# Designing a minibinder against a Halobacteriales thioredoxin

Our target is thiol reductase thioredoxin from unclassified Halobacteriales.

Target sequence: MSVRLKDFYADWCGPCKTQDPILEEVEEDWEAVEFQKVNVDEQQETANEYQVRSLPTLVVENDEGVVERFIGVTQRDDIETALERASA

Starting minibinder: PPDFDKKIDKNPDFYMDIAYNHLREQGDPLLRELEEIARIGDEEEKRRRRKEFFRRFYEKYGMY

Modelled complex:
């Protein structure tokens, strides 16, 4: 099962900077997951496809589709729970 | 400050929706001004007011 986490962000988004170190910690423990950063200023079509209307937004998905969406700064435990479910 | 003018002109609804959702989340009365801007009939005035509004939004919420 291919698991991906998309991090929708913008350079002008203050809370996105709070999210960054949390994701860095998760990424260290989840090497099989593809962590994708989506800059909404540069990739507006992708942001629209995922219906992203708040930042930061995290989307956890696998080959079957979207498993979880998180709106706002999201803590490690919640992210890891979604990654476990997506990996099952 | 980042150059929002070009970005907002390219996709104004996207940026205004983001500002709207953040202001609603915060309970910020600036939400009323955003609604007023949406009702402006003159397109040049509306475009100008959207850019000025997002700049103030960024000054308030964009640095943490």
């Amino acid at each position: 099962m291919s698991v991906r986490l998309k991090d929708f962000y913008a350079d002008w988004c203050g809370p996105c900077k709070t999210q960054d170190p949390i994701l860095e910690e998760v990424e260290e423990d989840w090497e099989a997951v593809e962590f994708q950063k989506v800059n909404v200023d540069e990739q507006q079509e992708t942001a629209n496809e995922y219906q992203v209307r708040s930042l930061p937004t995290l989307v956890v998905e696998n080959d079957e589709g979207v498993v979880e969406r998180f709106i706002g700064v999201t803590q490690r435990d919640d992210i890891e729970t979604a990654l476990e479910r997506a990996s099952a | 400050p980042p150059d929002f003018d070009k970005k907002i002109d390219k996709n104004p609804d996207f940026y205004m929706d983001i500002a709207y959702n953040h202001l609603r989340e915060q309970g910020d009365p600036l939400l009323r001004e955003l609604e007023e801007i949406a009702r402006i009939g003159d397109e040049e005035e509306k475009r100008r007011r959207r850019k000025e509004f997002f700049r103030r939004f960024y000054e308030k919420y964009g640095m943490y």

Every structure here is modeled, so each effect on binding is a prediction rather than a measurement.

## Around the target's Asp41 and Val40

We begin with K7L, in helix 1 of a binder that has no reliably modeled position on the target. The mutation is expected to make little difference. Leu7 rests against the target's Asp41, a poor partner for a hydrocarbon side chain, and we keep the starting sequence.

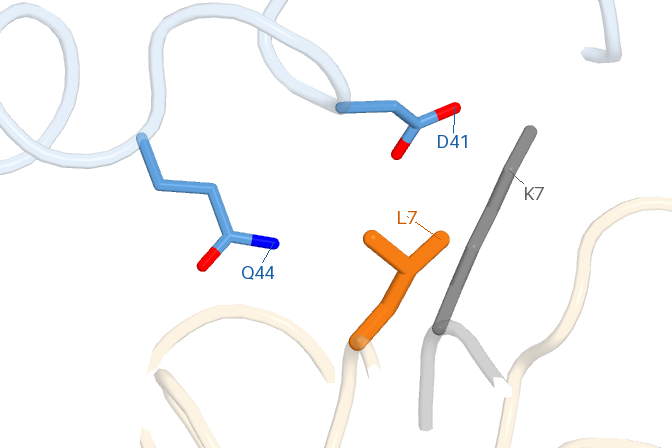
K7L near the target's Asp41 and Gln44, with the old side chain gray, the new one orange and target residues blue. Here and below, any dashes link polar atoms that lie close in one sampled model; only those that persist from model to model count as bonds in the text.

The next candidate pairs I18F in helix 2 with F53L in helix 4, again with no dependable earlier contacts to compare. Together they are expected to help, and this becomes the working design. Phe18 nestles among the target's Trp12, Val40, Val52, Arg53, Ser54 and Leu55, while the binder's Leu53 makes no lasting contact. A broad ring plausibly suits this largely nonpolar patch, although the two mutations are not tested separately.

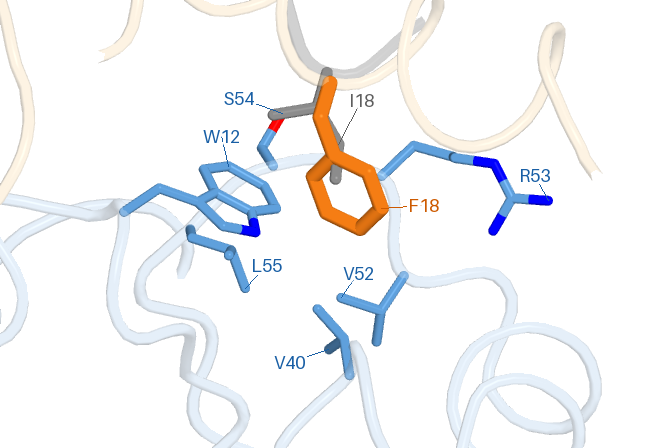
I18F with the target's Trp12, Val40, Val52, Arg53, Ser54 and Leu55.

## Along the target's Trp12 and Gly14

Now take D5E, Q26L, G62S and M63Q. The binder's Asp5 and Gln26 have no stable target contacts. In helix 4, Gly62 grazes the target's Trp12, Cys13 and Gly14, and Met63 grazes its Asp11, Gly14 and Lys17. This set is expected to help, and all of it carries forward.

Of the new residues, only Ser62 brushes the target, at Trp12, Gly14 and Lys17. Elsewhere, the binder's His22 now meets the target's Ser54 and Leu55, while its Tyr15 stops leaning on Trp12. The binder may sit a little differently, but we cannot credit any one mutation.

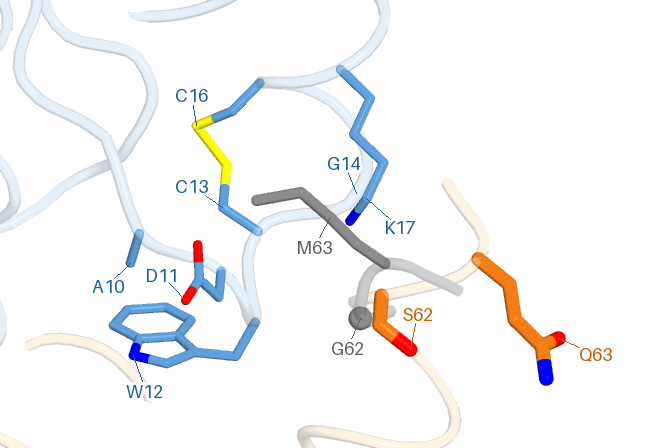
G62S and M63Q beside the target's Asp11, Trp12, Cys13, Gly14 and Lys17.

What about R50F with S62G? The binder's Arg50 has no regular partner on the target, and Ser62 has only those light contacts. The pair is expected to hurt badly, so we discard it. Phe50 finds no partner and Gly62 only skims the surface. The binder's Glu25 gains a hydrogen bond to the target's Ser54, but Tyr61 loses its packing against the target's Trp12, Cys13 and Pro15, which may explain the cost.

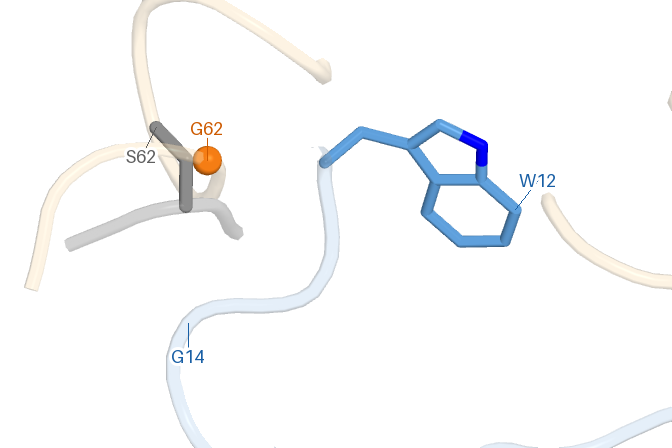
S62G next to the target's Trp12 and Gly14.

## From the target's Trp12 to Gln44

The following candidate combines N11H, F18K, Y58W and Y61S. The binder's Asn11 hydrogen-bonds to the target's Gln44, Phe18 fills its patch, and Tyr58 leans on Trp12. Tyr61 covers the target's Trp12, Cys13 and Pro15 and hydrogen-bonds to the backbone at Gly14 and Leu55. We expect these mutations to hurt severely and leave them behind. The model can no longer place the binder with confidence. Putting a charge into a nonpolar patch and removing the Tyr61 ring are both plausible causes.

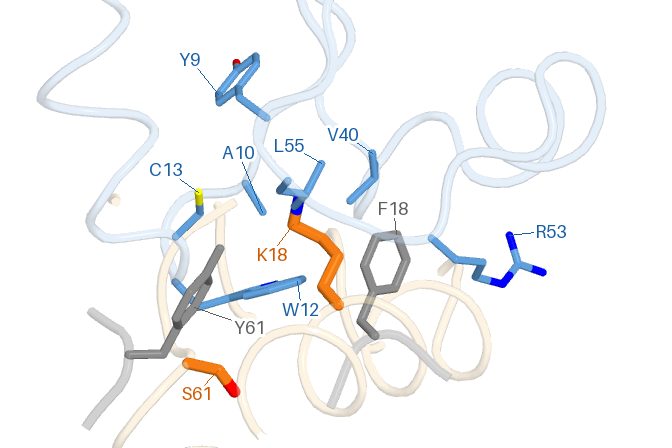
F18K and Y61S, laid onto the earlier design's pose, near the target's Trp12, Cys13, Val40, Arg53 and Leu55.

Y15F and D17W both alter helix 2. There, Tyr15 hydrogen-bonds to the target's Asp41 and Gln44, and Asp17 lies against the target's Arg53, forming a salt bridge. This candidate is expected to hurt greatly and is dropped. Its placement is uncertain, perhaps because phenylalanine lacks the hydroxyl for those hydrogen bonds and tryptophan lacks the charge for the bridge.

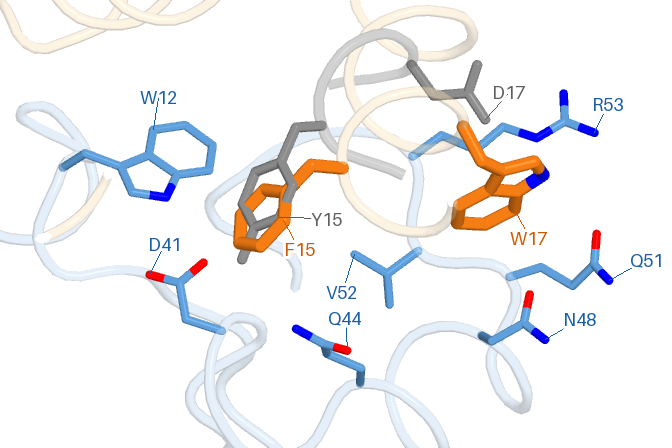
Y15F and D17W with the target's Trp12, Asp41, Gln44 and Arg53.

Next, Y15F comes with F54Y, Y58W and S62G. Besides Tyr15's hydrogen bonds, this involves the binder's Phe54 and Tyr58, both against the target's Trp12, and the glancing contacts of Ser62. The combination is expected to hurt heavily, and the working design stands. No trustworthy pose emerges. Larger rings might crowd Trp12, though the missing Tyr15 hydroxyl could matter as well.

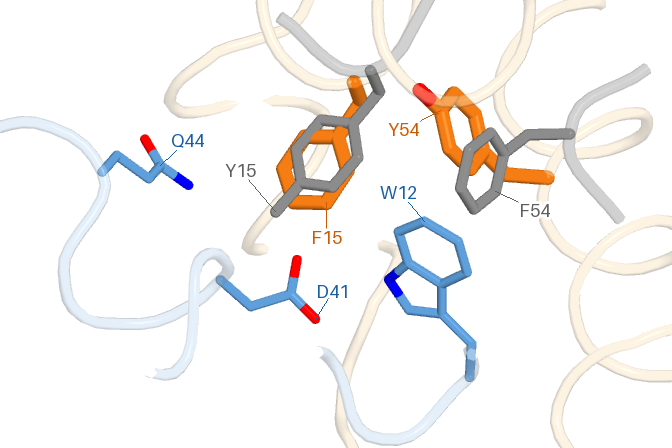
Y15F and F54Y with the target's Trp12, Asp41 and Gln44.

F54D changes just the binder's Phe54, whose ring lies against the target's Trp12. On its own, it is expected to hurt a great deal, so phenylalanine stays. The binder loses any well-defined position. Aspartate is short and charged, and probably can neither cover the tryptophan nor sit comfortably among the binder's neighboring rings.

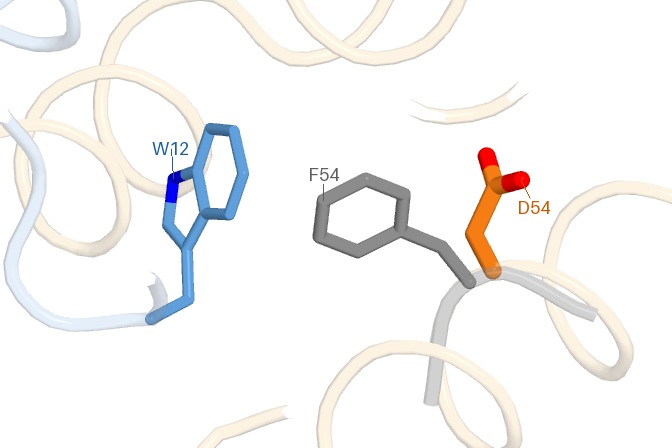
F54D, laid onto the earlier design's pose, beside the target's Trp12.

## By the target's Ser54 and Leu55

Consider H22G in helix 2. The binder's His22 presses against the target's Ser54 and Leu55 and hydrogen-bonds to the Leu55 backbone. Removing this side chain is expected to help substantially, and the candidate becomes our working design.

Gly22 makes no persistent target contact, but the binder's Ser62 gains a backbone-to-backbone hydrogen bond with the target's Trp12. Perhaps the histidine was propping the proteins apart, and its removal lets helix 4 settle. A residue can make attractive-looking contacts and still hold a design back.

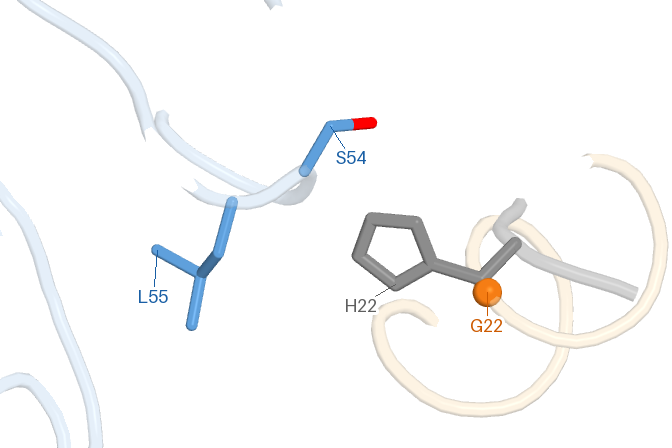
H22G beside the target's Ser54 and Leu55.

## Helix 1 and the end of helix 4

K6E reverses a charge in helix 1, where Lys6 has no consistent contact with the target. It is expected to leave binding about the same, and we do not adopt it. Glu6 does not engage the target either, which probably explains the indifference.

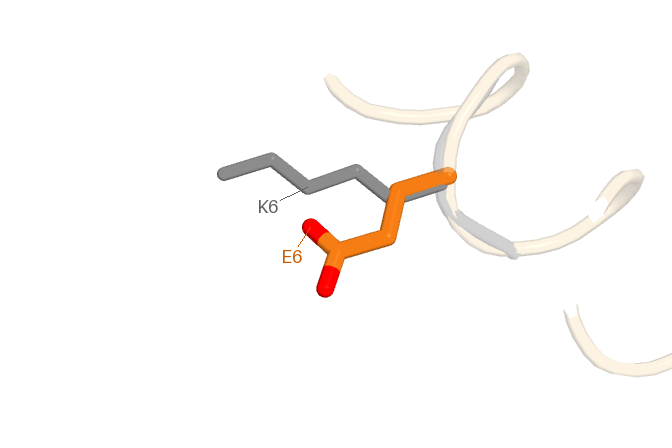
K6E, with no target residue close enough to be drawn.

Now we see S62G by itself. At this stage the binder's Ser62 both rests on the target's Trp12 and shares a backbone hydrogen bond with it. The mutation is expected to hurt, so we retain serine. Gly62 keeps the hydrogen bond but loses the packing. That suggests even this small side chain contributes, and glycine's flexibility may also loosen the end of the helix.

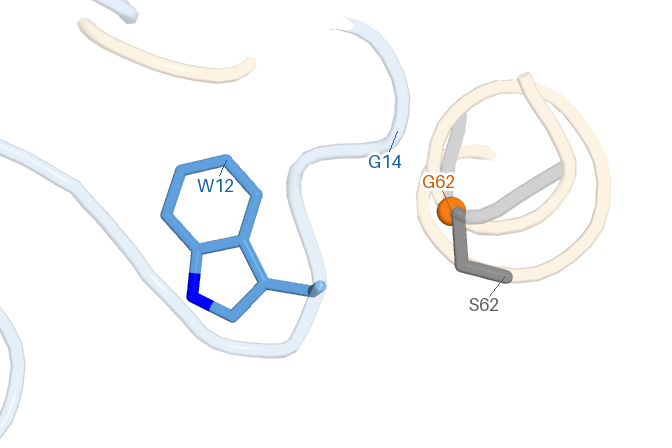
S62G with the target's Trp12 and Gly14.

## Around the target's Arg53 and Pro15

This candidate brings together N11Y, D17I, E25D and Y61V. On the target, Asn11 reaches Gln44, Asp17 pairs with Arg53, Glu25 brushes Pro15 and Leu55, and Tyr61 spans Trp12 through Pro15 as well as Leu55. The set is expected to hurt sharply and is not kept.

Tyr11 and Ile17 still touch their partners, but without the hydrogen bond or salt bridge. Asp25 loses contact, and Val61 retains only Trp12. Among other shifts, the binder's Phe18 leaves the target's Val40 and Ser62 loses its backbone bond. These combined losses probably outweigh new contacts from the binder's Lys7 and Phe14.

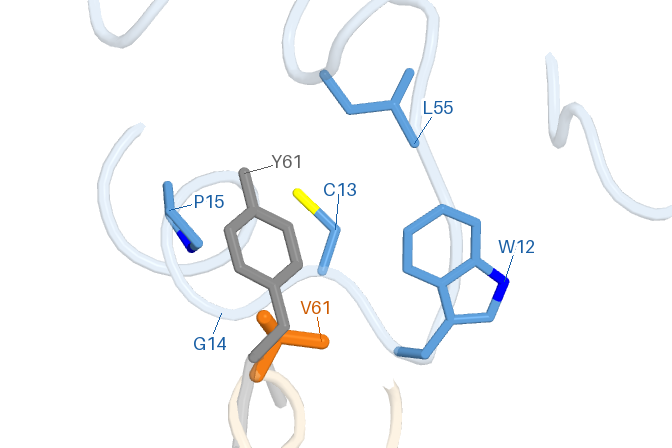
Y61V with the target's Trp12, Cys13, Gly14, Pro15 and Leu55.

We turn to D17Y, N21E, F54I and Y64Q. The binder's Asp17 holds the side chain of the target's Arg53, while Asn21 hydrogen-bonds to its backbone. Phe54 and Tyr64 lie against the target's Trp12 and Pro15, respectively. These mutations are expected to hurt markedly, and we reject them. The model finds no convincing arrangement, possibly because both the polar grip on Arg53 and the aromatic packing are disturbed.

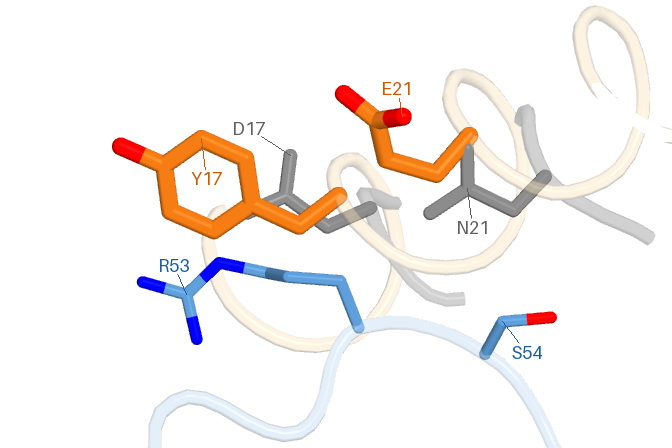
N21E and D17Y near the target's Arg53 and Ser54.

N21Y changes only the binder's Asn21, with its hydrogen bond to the backbone of the target's Arg53. This is expected to hurt, and asparagine remains. Tyr21 lies against Arg53 but no longer makes the bond. A short amide apparently suits this spot better than a large ring does.

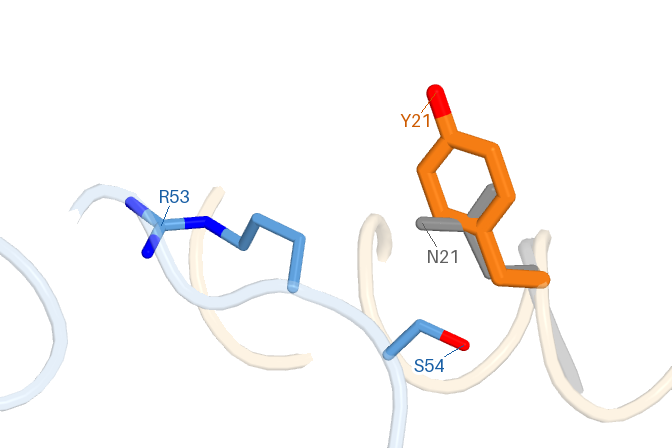
N21Y beside the target's Arg53 and Ser54.

Then come D17M, Y58H, S62G and Y64A. On the target, Asp17 pairs with Arg53, Tyr58 and Ser62 contact Trp12, and Tyr64 covers Pro15. We expect the group to hurt considerably and set it aside. Met17 and His58 keep their neighbors, but the salt bridge disappears. Gly62 bonds to the target's Lys17 instead of Trp12, Ala64 lets go of Pro15, and the binder's Phe14 shifts from Arg53 to Asn48. The cost may be spread across several of these changes.

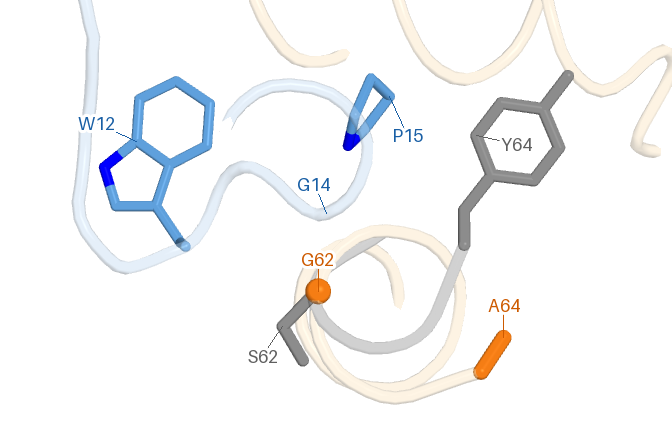
S62G and Y64A with the target's Trp12, Gly14 and Pro15.

## Near the target's Asp41 and Gln44

K7L returns, now with D13E. The binder's Lys7 only skims the target's Asp41 and Gln44, and Asp13 has no firm contact. The pair is expected to have little effect, so the working design is unchanged. Leu7 again rests on Asp41 and Glu13 stays unengaged, suggesting that neither position bears much of the load.

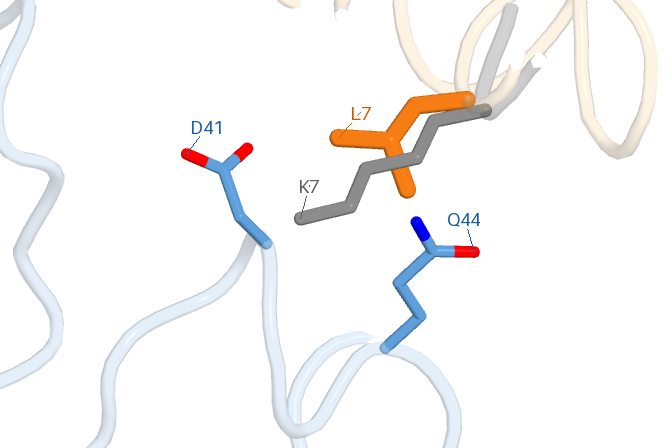
K7L near the target's Asp41 and Gln44.

## Between the target's Trp12 and Arg53

Another candidate carries F18W, N21R, E25A and F57L. The binder's Phe18 occupies the patch around the target's Val40, Asn21 bonds to the Arg53 backbone, Glu25 grazes Pro15 and Leu55, and Phe57 lies against Trp12. The changes are expected to hurt badly, and none is retained. With no reliable pose, we can only speculate: tryptophan may overfill the patch, or the new arginine may repel the target's Arg53.

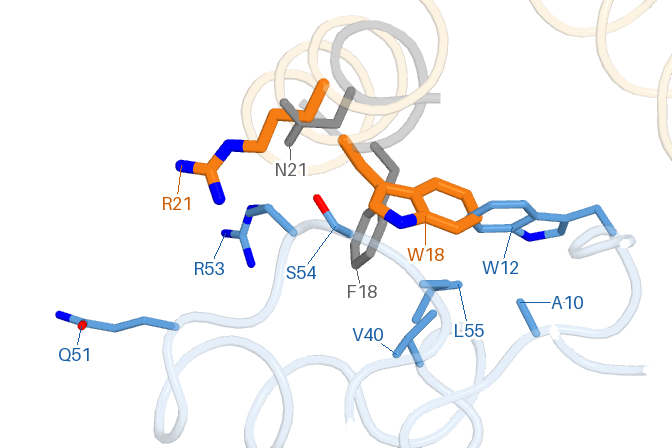
F18W and N21R, laid onto the earlier design's pose, near the target's Trp12, Val40, Arg53, Ser54 and Leu55.

D17P and F57W replace the binder's salt-bridge partner for the target's Arg53 and one of its rings against Trp12. Together they are expected to hurt strongly, so we keep the working design. Both new residues still touch those partners, but the bridge is gone. The binder's Phe14, Phe18 and Phe54 lose the target's Arg53, Val40 and Trp12, respectively. Proline may distort helix 2 and tryptophan may crowd its neighbors, which a new salt bridge from the binder's Lys7 to Asp41 apparently cannot offset.

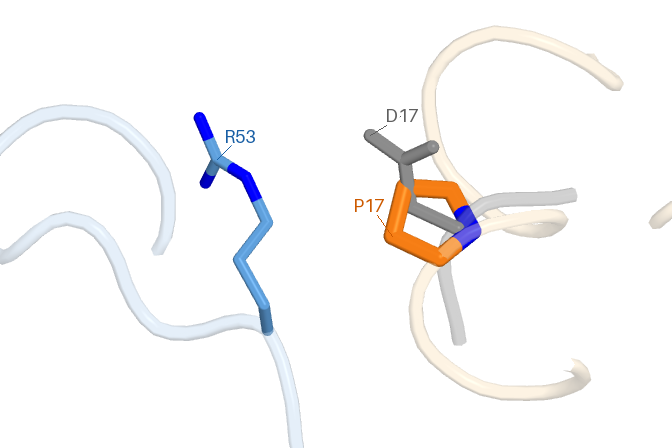
D17P beside the target's Arg53.

## The whole interface

The best design is the one reached with H22G, which also carries D5E, I18F, Q26L, F53L, G62S and M63Q. It has a confidently modeled interface and is expected to bind far better than the starting sequence.

Final minibinder: PPDFEKKIDKNPDFYMDFAYNGLRELGDPLLRELEEIARIGDEEEKRRRRKELFRRFYEKYSQY

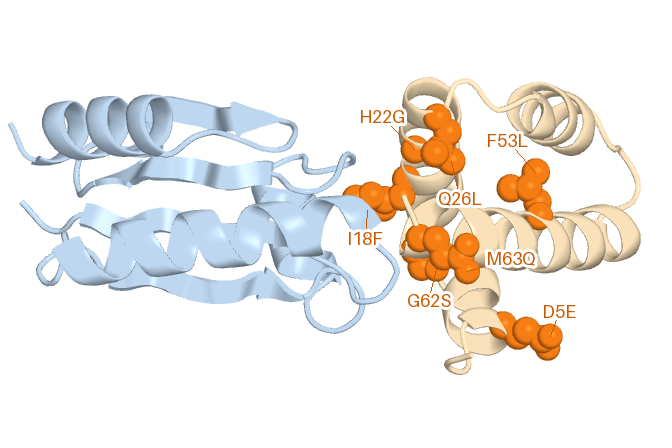
The final complex, with the target pale blue, the binder pale orange and side chains that differ from the start as orange spheres.

What does this target want? The predictions favor aromatic rings around its Trp12, supplied by the binder's Phe4, Phe18, Phe54, Phe57, Tyr58 and Tyr61. Phe18 also fills the patch by the target's Val40 and Leu55, Phe14 lies against its Val40, Gln44, Ala47 and Arg53, and Tyr61 and Tyr64 cover its Pro15.

Around those rings, the models favor well-matched polar groups. The binder's Asp17 and Asn21 hold the target's Arg53, Tyr15 reaches its Asp41 and Gln44, and Asn11 also bonds to Gln44. At binder position 22, glycine is preferred to histidine, while at 62 serine is preferred to glycine. Binder positions 6, 7 and 13 appear tolerant of the changes tried.

The predictions argue most directly against aspartate at binder position 54 and tyrosine at 21. They also discourage giving up the charge at 17 or the hydroxyl at 15, or resizing the rings around the target's Trp12, although that evidence comes largely from combined mutations.